# A helical minibinder against the PCI domain of eIF3 subunit C

A surface that mixes nonpolar side chains with amides, hydroxyls and charges poses a double problem: a partner must cover the hydrocarbon without stranding polar groups that water would otherwise satisfy. The surface here belonged to the PCI domain of eukaryotic translation initiation factor 3 subunit C from Dictyostelium discoideum, and the partner was a helical minibinder of 82 residues. All structures and binding outcomes below were predicted by computer, and none was measured.

Target sequence: AHMWIPIDLIETVNLISGMLIAVPQNAYRPFDNKFKTCKFYQRHMDSVDRQIFIAPSETSKDIIYQASKALSAGDWQQCLEHVNTLRFWSLIPDIDSVREKLTRIVQEVSLKTFLFTYSTSYDSILLSELADRFHLPKSQVHSIVAKMMNNHEISASMEHSTESITFRAEQT

Starting binder sequence: SDEDELKAIYQSLAAVLKFGNLSNDELFDFGLSLIAKIIGGISPEELKRLFKKKKKKNDDDDDDDDEIAKALAKEIIKRARS

Predicted complex (target, then binder):
């Protein structure tokens, strides 16, 4: 209570950061060992996954596990609903501005995760539909998608005249 | 214990360093701001400046991220006690 550094709060940062990194990476390359770089997060998520759930738990790792599942499906609203139940937030003074940043980050990460996971299910999709779905400005959706195309993370092209993304039939 | 606290801080910093390596400035700023708010005694801007200074010095590979994180964790603990 009068400790110099609250380890539980710091470990929660590790879990949140790990989720935001690992979920889109797993969607991008499910068999790549890159998510080894989130060892603390992955170890704790594996621990929760191996447990037989007899009753619900409200521990930070259980909450982040559920948030991770929502984020993997591209459901940013459900992800934030879980993350916002963490007692973590009530224990940190003057946190509102940082918490607002998290909302935007989760929306962006969920957009990327959605595109990695479901791009093979679409011939094309409108930028306006993505903006509406993820509650992001269309210009920011454009920027994110353009970056993903430039980095060769998705096989797509952007149709300026229709403001849509066209996915290639063949994924590599 | 002091070892457990140092490890937790360094591991969280190492995770945030991955945001920088992924060229995701928004996540990087978020992670550093959060750590600064939890620890106190250092502003997010100061922490970001220290991070860039040490990263610039050790600009080779992922192994350097752990060493940078350990050095920053020690500096943060030192500042929190002063």
């Amino acid at each position: 209570a009068h400790m110099w550094i609250p380890i539980d709060l710091i470990e929660t940062v590790n879990l949140i950061s790990g989720m935001l990194i690992a979920v889109p990476q797993n969607a991008y390359r499910p068999f790549d060992n890159k998510f080894k770089t989130c060892k603390f997060y992955q170890r704790h998520m594996d621990s929760v996954d191996r447990q037989i759930f007899i009753a619900p738990s409200e521990t930070s790792k259980d909450i982040i596990y559920q948030a991770s599942k929502a984020l993997s499906a591209g459901d940013w609203q459900q992800c934030l609903e879980h993350v916002n139940t963490l007692r973590f937030w009530s224990l940190i003074p003057d946190i509102d501005s940082v918490r607002e940043k998290l909302t935007r980050i989760v929306q962006e990460v969920s957009l990327k995760t959605f595109l990695f996971t479901y791009s093979t299910s679409y011939d094309s999709i409108l930028l306006s539909e993505l903006a509406d779905r993820f509650h992001l400005p269309k210009s920011q959706v454009h920027s994110i998608v353009a970056k993903m195309m430039n980095n060769h993370e998705i096989s797509a092209s952007m149709e300026h005249s229709t403001e849509s993304i066209t996915f290639r039939a063949e994924q590599t | 214990s002091d070892e457990d606290e140092l490890k937790a801080i360094y591991q969280s910093l190492a995770a945030v360093l991955k945001f920088g390596n992924l060229s995701n400035d928004e996540l990087f700023d978020f992670g550093l701001s959060l750590i600064a708010k939890i620890i106190g005694g250092i502003s997010p801007e100061e922490l970001k400046r220290l991070f860039k200074k040490k990263k610039k010095k050790n600009d080779d590979d992922d192994d350097d991220d752990d060493e940078i994180a350990k050095a920053l964790a020690k500096e943060i603990i030192k500042r929190a006690r002063s």

At the outset, binder helix 1 followed the target from I5 to I21, while helix 2 lay across target residues including V13, F88, V98 and I105. Each step made replacements in the binder and was compared with the baseline, the best design up to that point.

## The target's N-terminal segment and neighboring helices

The first step, I38->A/A80->L, was strongly favored by the calculation. On binder helix 2, I38 had touched target P6, L9, I10, F88 and I92, whereas alanine kept only L9 and F88. On helix 4, leucine reached target M3 and I5, where A80 had made no lasting contact. Binder L34 also gained target I16, although the salt bridge from binder D29 to target K101 disappeared. Relief of crowding, a new nonpolar contact, or both may have been responsible. Both replacements entered the baseline.

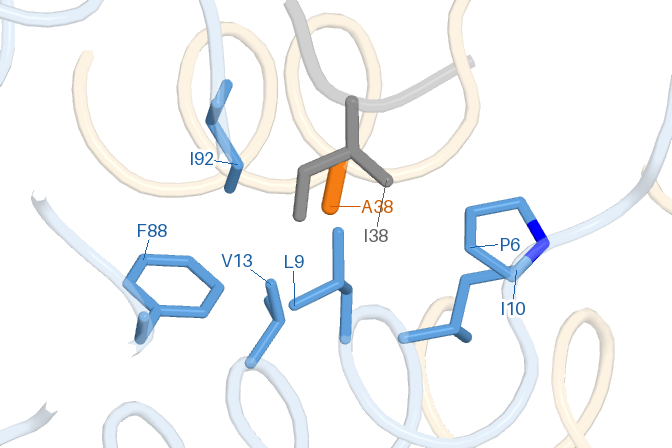
Binder I38->A near target P6, L9, I10, F88 and I92, with the old side chain gray, the new one orange and target residues blue. Dashes in these pictures mark polar contacts in a single prediction; the text follows the consensus of the predictions, so the two can differ.

With E5->D/L80->Y, the modelled interaction became much weaker. The shortened acid on binder helix 1 still met target I5 and I7. Tyrosine retained target I5 but lost M3, and binder A38 parted from target F88. A rigid, hydroxyl-bearing ring may have suited this nonpolar segment less well than leucine did.

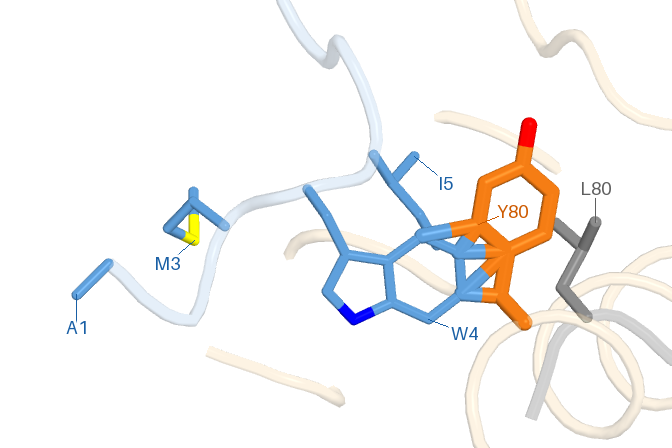
Binder L80->Y beside target M3, W4 and I5.

The calculation heavily disfavored Q11->M/L80->I. Methionine on helix 1 settled against target F40, which glutamine had only grazed. Isoleucine held target M3 but not I5, and binder A38 again lost target F88. Since isoleucine and leucine are isomers, any cost at position 80 probably came from shape, although the methionine could also have contributed.

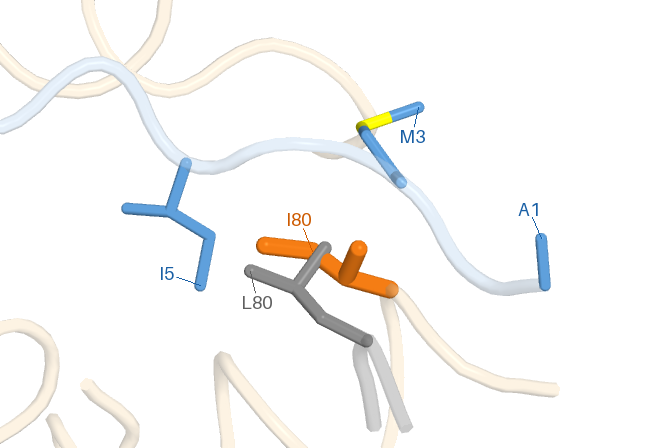
Binder L80->I beside target M3 and I5.

## The target helix from I10 to I21

A8->E/F19->L greatly weakened the modelled interaction. Glutamate stayed against target I7, putting a charge beside hydrocarbon. Binder F19 had spanned target S17, L20 and I21, but leucine fell short of L20, which binder F30 now touched. Further back on helix 1, binder E5, I9 and S12 each gave up a contact, suggesting that the helix sat less snugly.

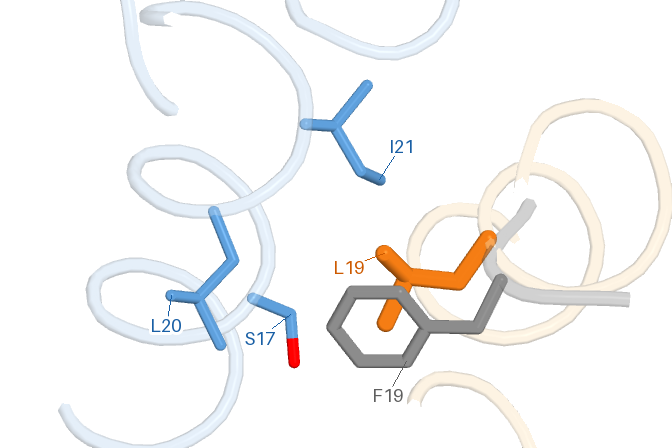
Binder F19->L facing target S17, L20 and I21.

S12->A/E26->D left the prediction essentially unchanged, and the baseline was retained. Alanine gave up the serine's hydrogen bond to the backbone of target I10 but stayed against target N14. On helix 2, aspartate no longer brought a like charge close to target E108, and binder R81 gained a hydrogen bond to target H2. These changes were either minor or offset one another.

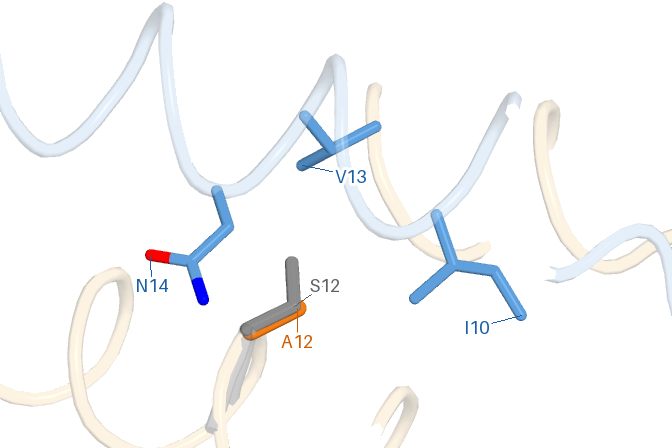
Binder S12->A next to target I10, V13 and N14.

F19->I/S82->M was disfavored by a wide margin. Isoleucine kept target I21 but lost S17 and L20, while binder L27 and F30 took up contact with L20 and binder A38 lost target F88. Neither residue at the binder's C-terminus engaged the target steadily. The likelier cause was thus position 19, where a short, branched side chain covered less of the target helix.

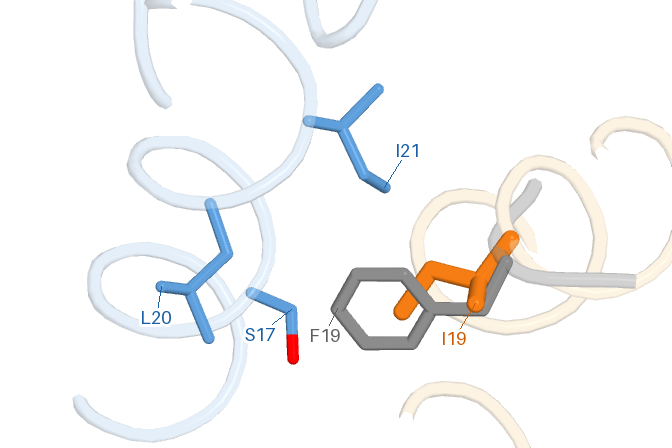
Binder F19->I facing target S17, L20 and I21.

## The nonpolar center and the N-terminal rim

The modelled interaction was far weaker after L34->M/I39->R. Binder L34 had nestled among target V13, I16, F88, W89 and V98, and binder I39 had rested on target I10. The variant could not be placed reliably, so its contacts were unknown. A charge beside target I10 or a more flexible chain in the cluster could each have been costly.

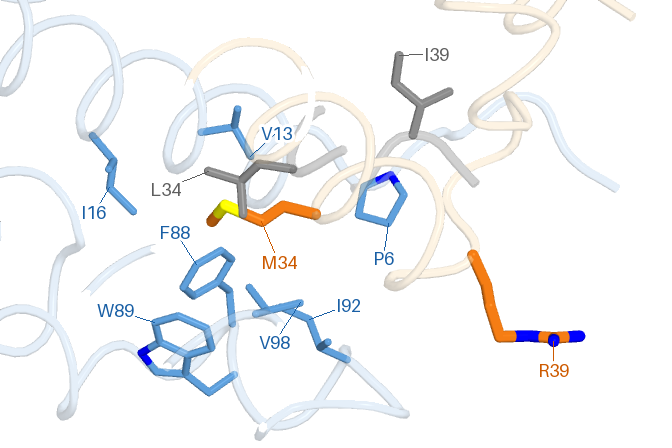
Binder L34->M/I39->R with target V13, I16, F88, W89 and V98.

Q11->A/L80->D was also strongly disfavored. The backbone of binder A11 formed a hydrogen bond to target N14, but aspartate kept only M3 of the leucine's target partners. Binder A8 lost target I7, and binder A38 lost target F88. A carboxylate sheds water reluctantly, and these nonpolar neighbors presumably offered little in return.

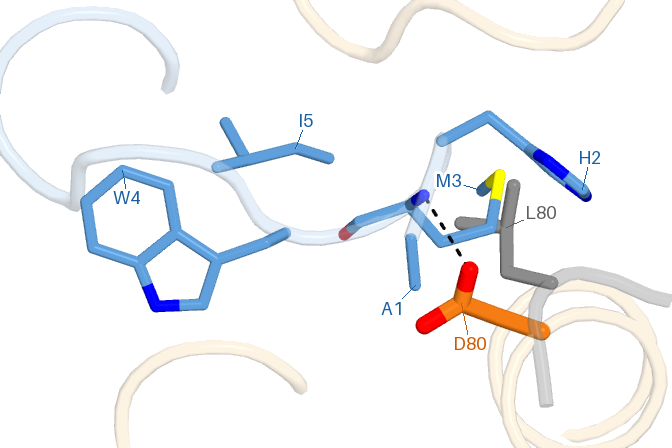
Binder L80->D beside target H2, M3 and I5.

For E5->M/L34->K, the calculation gave a much weaker interaction. It again found no dependable arrangement of the complex. Binder E5 had lain along target I5 and I7, a reasonable setting for methionine. Lysine was the more suspect change, since in the old arrangement it would have carried a charge into the cluster around target F88 and W89.

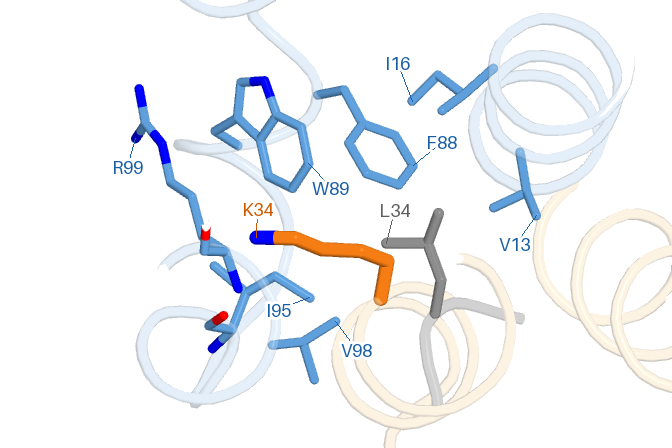
Binder L34->K, laid onto the earlier design's pose, among target V13, I16, F88, W89 and V98.

## Around target N14, S17 and L20

A15->N/K54->Y strengthened the modelled interaction. On helix 1, A15 had only skimmed target N14, S17 and I21. Asparagine, whose amide can both donate and accept, hydrogen-bonded to the N14 side chain and backbone and to S17, while lying against S17 and I21. Binder A8 lost target I7. Position 54, on helix 3, stayed clear of the target, so the new polar network was the more plausible source of the gain. Both replacements were carried forward.

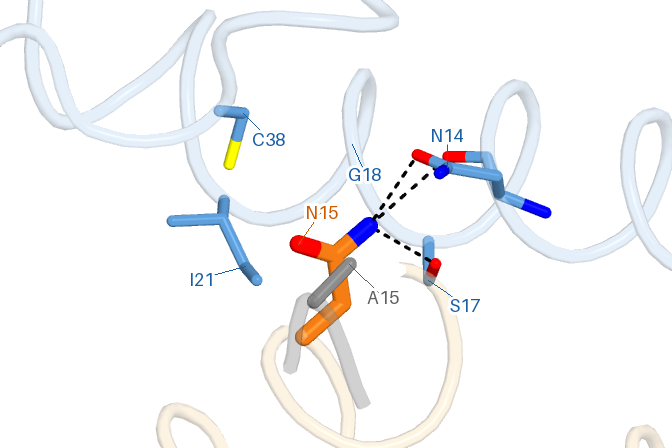
Binder A15->N beside target N14, S17 and I21.

The calculation favored F19->M/L27->M, and this pair joined the baseline too. Unlike leucine and isoleucine, methionine at 19 preserved the ring's contacts with target S17, L20 and I21, perhaps because its unbranched chain had the necessary reach. On helix 2, M27 exchanged the leucine's firm contact with target I105 for light ones with L20, I105 and V109. Binder A8 regained target I7, and binder F30 added target L20. The credit could not be divided between the methionines.

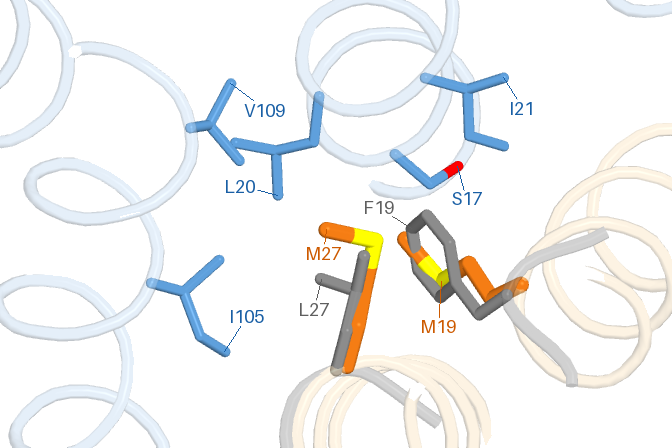
Binder F19->M/L27->M near target S17, L20, I21, I105 and V109.

## The groove between target L20 and I105, and its flanks

F30->Y/K37->D made the modelled interaction much weaker. On helix 2, F30 had joined target L20 to V98, L102 and I105; tyrosine traded L20 for K101. Binder K37 had formed a salt bridge and a backbone hydrogen bond with target D94, while lying along target I95 and V98. Aspartate lost all of these and met only target I92. Placing an acid near an acid was a plausible liability, though the added hydroxyl may also have mattered.

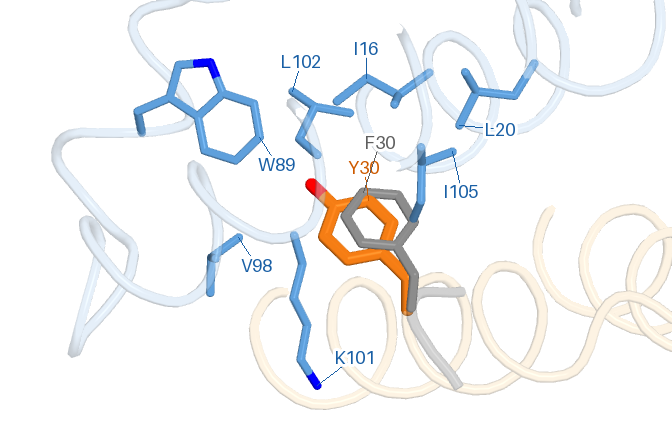
Binder F30->Y with target L20, V98, K101, L102 and I105.

S12->F/F30->V was sharply disfavored as well. Phenylalanine at 12 lay against target V13 and N14 but lacked the serine's hydrogen bonds to the target backbone. Valine reached only target K101 and I105, leaving L20, V98 and L102. Binder M19 also lost target L20, and binder L34 lost target I16. Added bulk on one helix and an underfilled groove under the other may both have disturbed the fit.

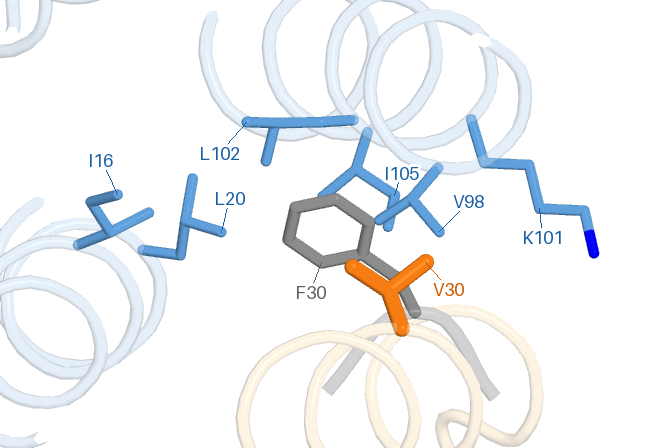
Binder F30->V with target L20, V98, K101, L102 and I105.

After A8->R/S12->G, the modelled interaction got weaker. Arginine extended from target I7 to I10, E11 and F40, forming a salt bridge with E11. Glycine kept a backbone hydrogen bond to target N14, but binder N15 lost its bond to that side chain and binder K37 lost its salt bridge to target D94. The arginine's gains may have been outweighed by these losses or by glycine's tendency to loosen a helix.

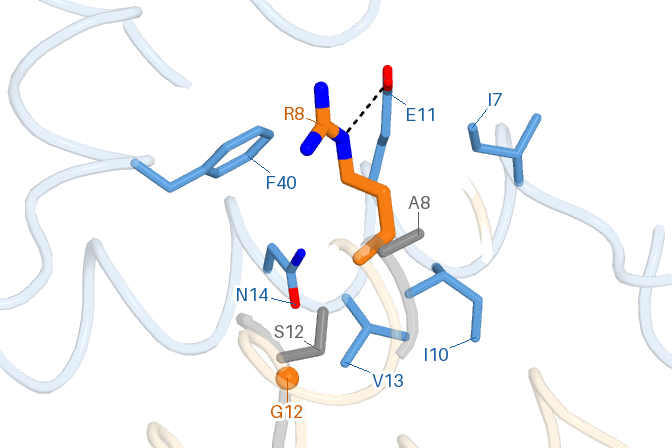
Binder A8->R/S12->G near target I7, I10, E11, N14 and F40.

S12->A/F30->L was neither favored nor disfavored, and the baseline stood. Alanine only brushed target I10 and N14. Leucine kept target L102 and I105 and added K101, but relinquished L20 and V98. New hydrogen bonds from binder N24 to target E108 and from binder S33 to target K101 may have compensated. Losing L20 therefore seemed insufficient to explain the tyrosine and valine results.

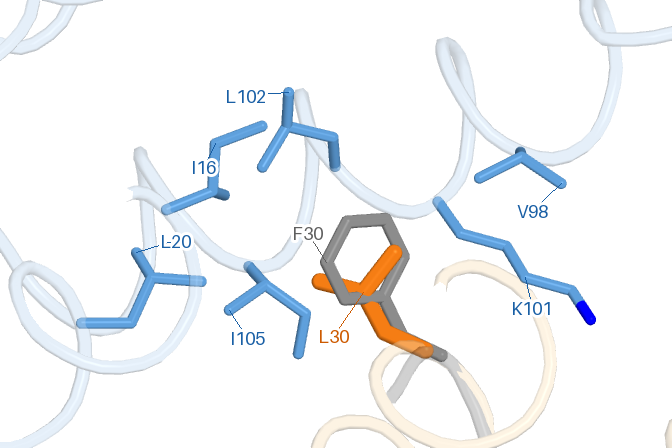
Binder F30->L with target L20, V98, K101, L102 and I105.

## The polar patches at target N14 and D94

The calculation disfavored E5->I/N15->M. Isoleucine touched target I5 and I7, as glutamate had. Methionine spread over target S17, G18, I21 and C38 but formed none of the asparagine's hydrogen bonds, and binder S12 withdrew from target N14. Wider nonpolar coverage apparently did not make up for the lost polar pairing.

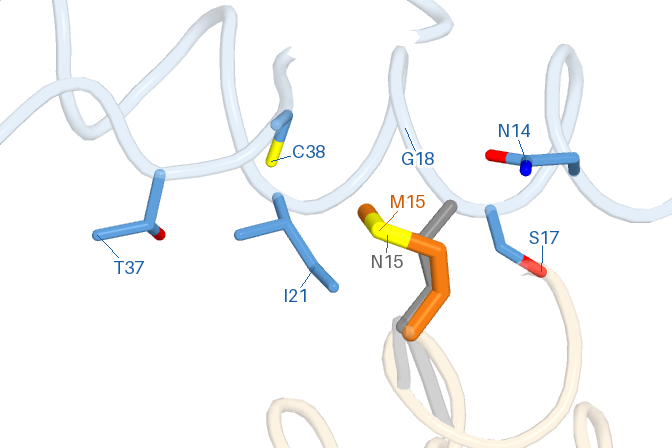
Binder N15->M beside target N14, S17, G18, I21 and C38.

S33->G/K37->M brought a large drop in the modelled interaction. Binder S33 had rested on target V98, next to the pairing of binder K37 with target D94. The variant had no trustworthy placement, leaving the reasons to inference: methionine could mimic the lysine's hydrocarbon stem but not its charge, and glycine may have destabilized helix 2.

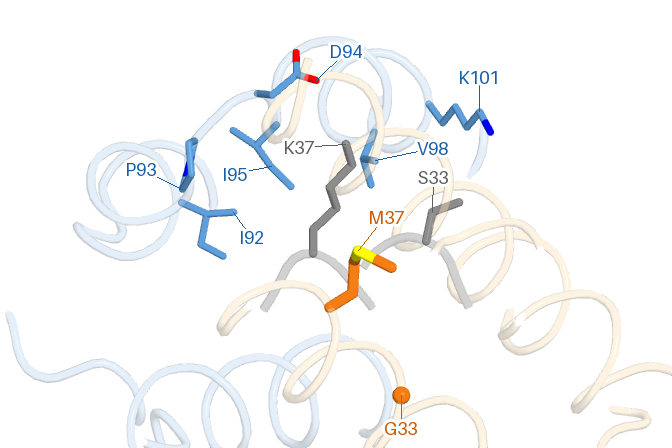
Binder S33->G/K37->M, laid onto the earlier design's pose, near target D94, I95 and V98.

## The interface as a whole

The best design carried A15->N/F19->M/L27->M/I38->A/K54->Y/A80->L. The calculation strongly favored it over the starting binder and modelled its interface with confidence.

Final binder sequence: SDEDELKAIYQSLANVLKMGNLSNDEMFDFGLSLIAKAIGGISPEELKRLFKKYKKKNDDDDDDDDEIAKALAKEIIKRLRS

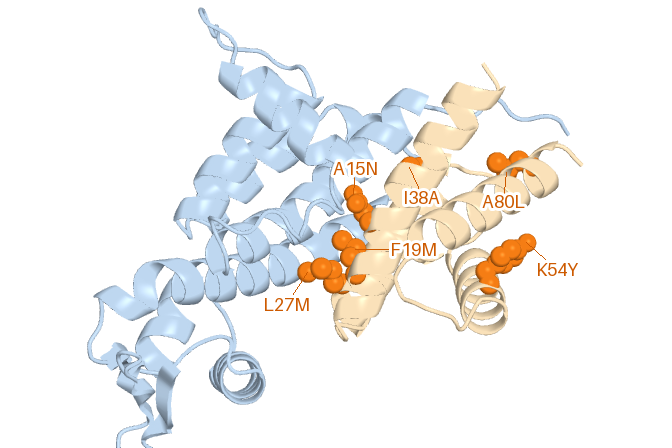
The whole final complex, with the target pale blue, the binder pale orange and side chains that differ from the start as orange spheres.

Because replacements came in pairs, preferences at single positions remained inferences. The predictions favored a nonpolar center on binder helix 2: leucine at 34 in the cluster around target F88 and W89, phenylalanine or leucine at 30 against target L102 and I105, a small alanine at 38, and isoleucine at 39 over target I10. At binder position 19 they favored enough reach to span target S17, L20 and I21, best supplied by methionine together with M27. At 80, beside target I5, leucine fared better than tyrosine, isoleucine or aspartate.

Around that center, the predictions favored specific polar partners: binder N15 for target N14 and S17, and binder K37 for target D94. Binder position 12 accommodated serine or alanine. The changes to avoid, on this computed evidence, were charges facing nonpolar patches, shorter branched side chains at 19, valine at 30, a ring at 12, glycine within the contacting helices, and removal of either polar partner.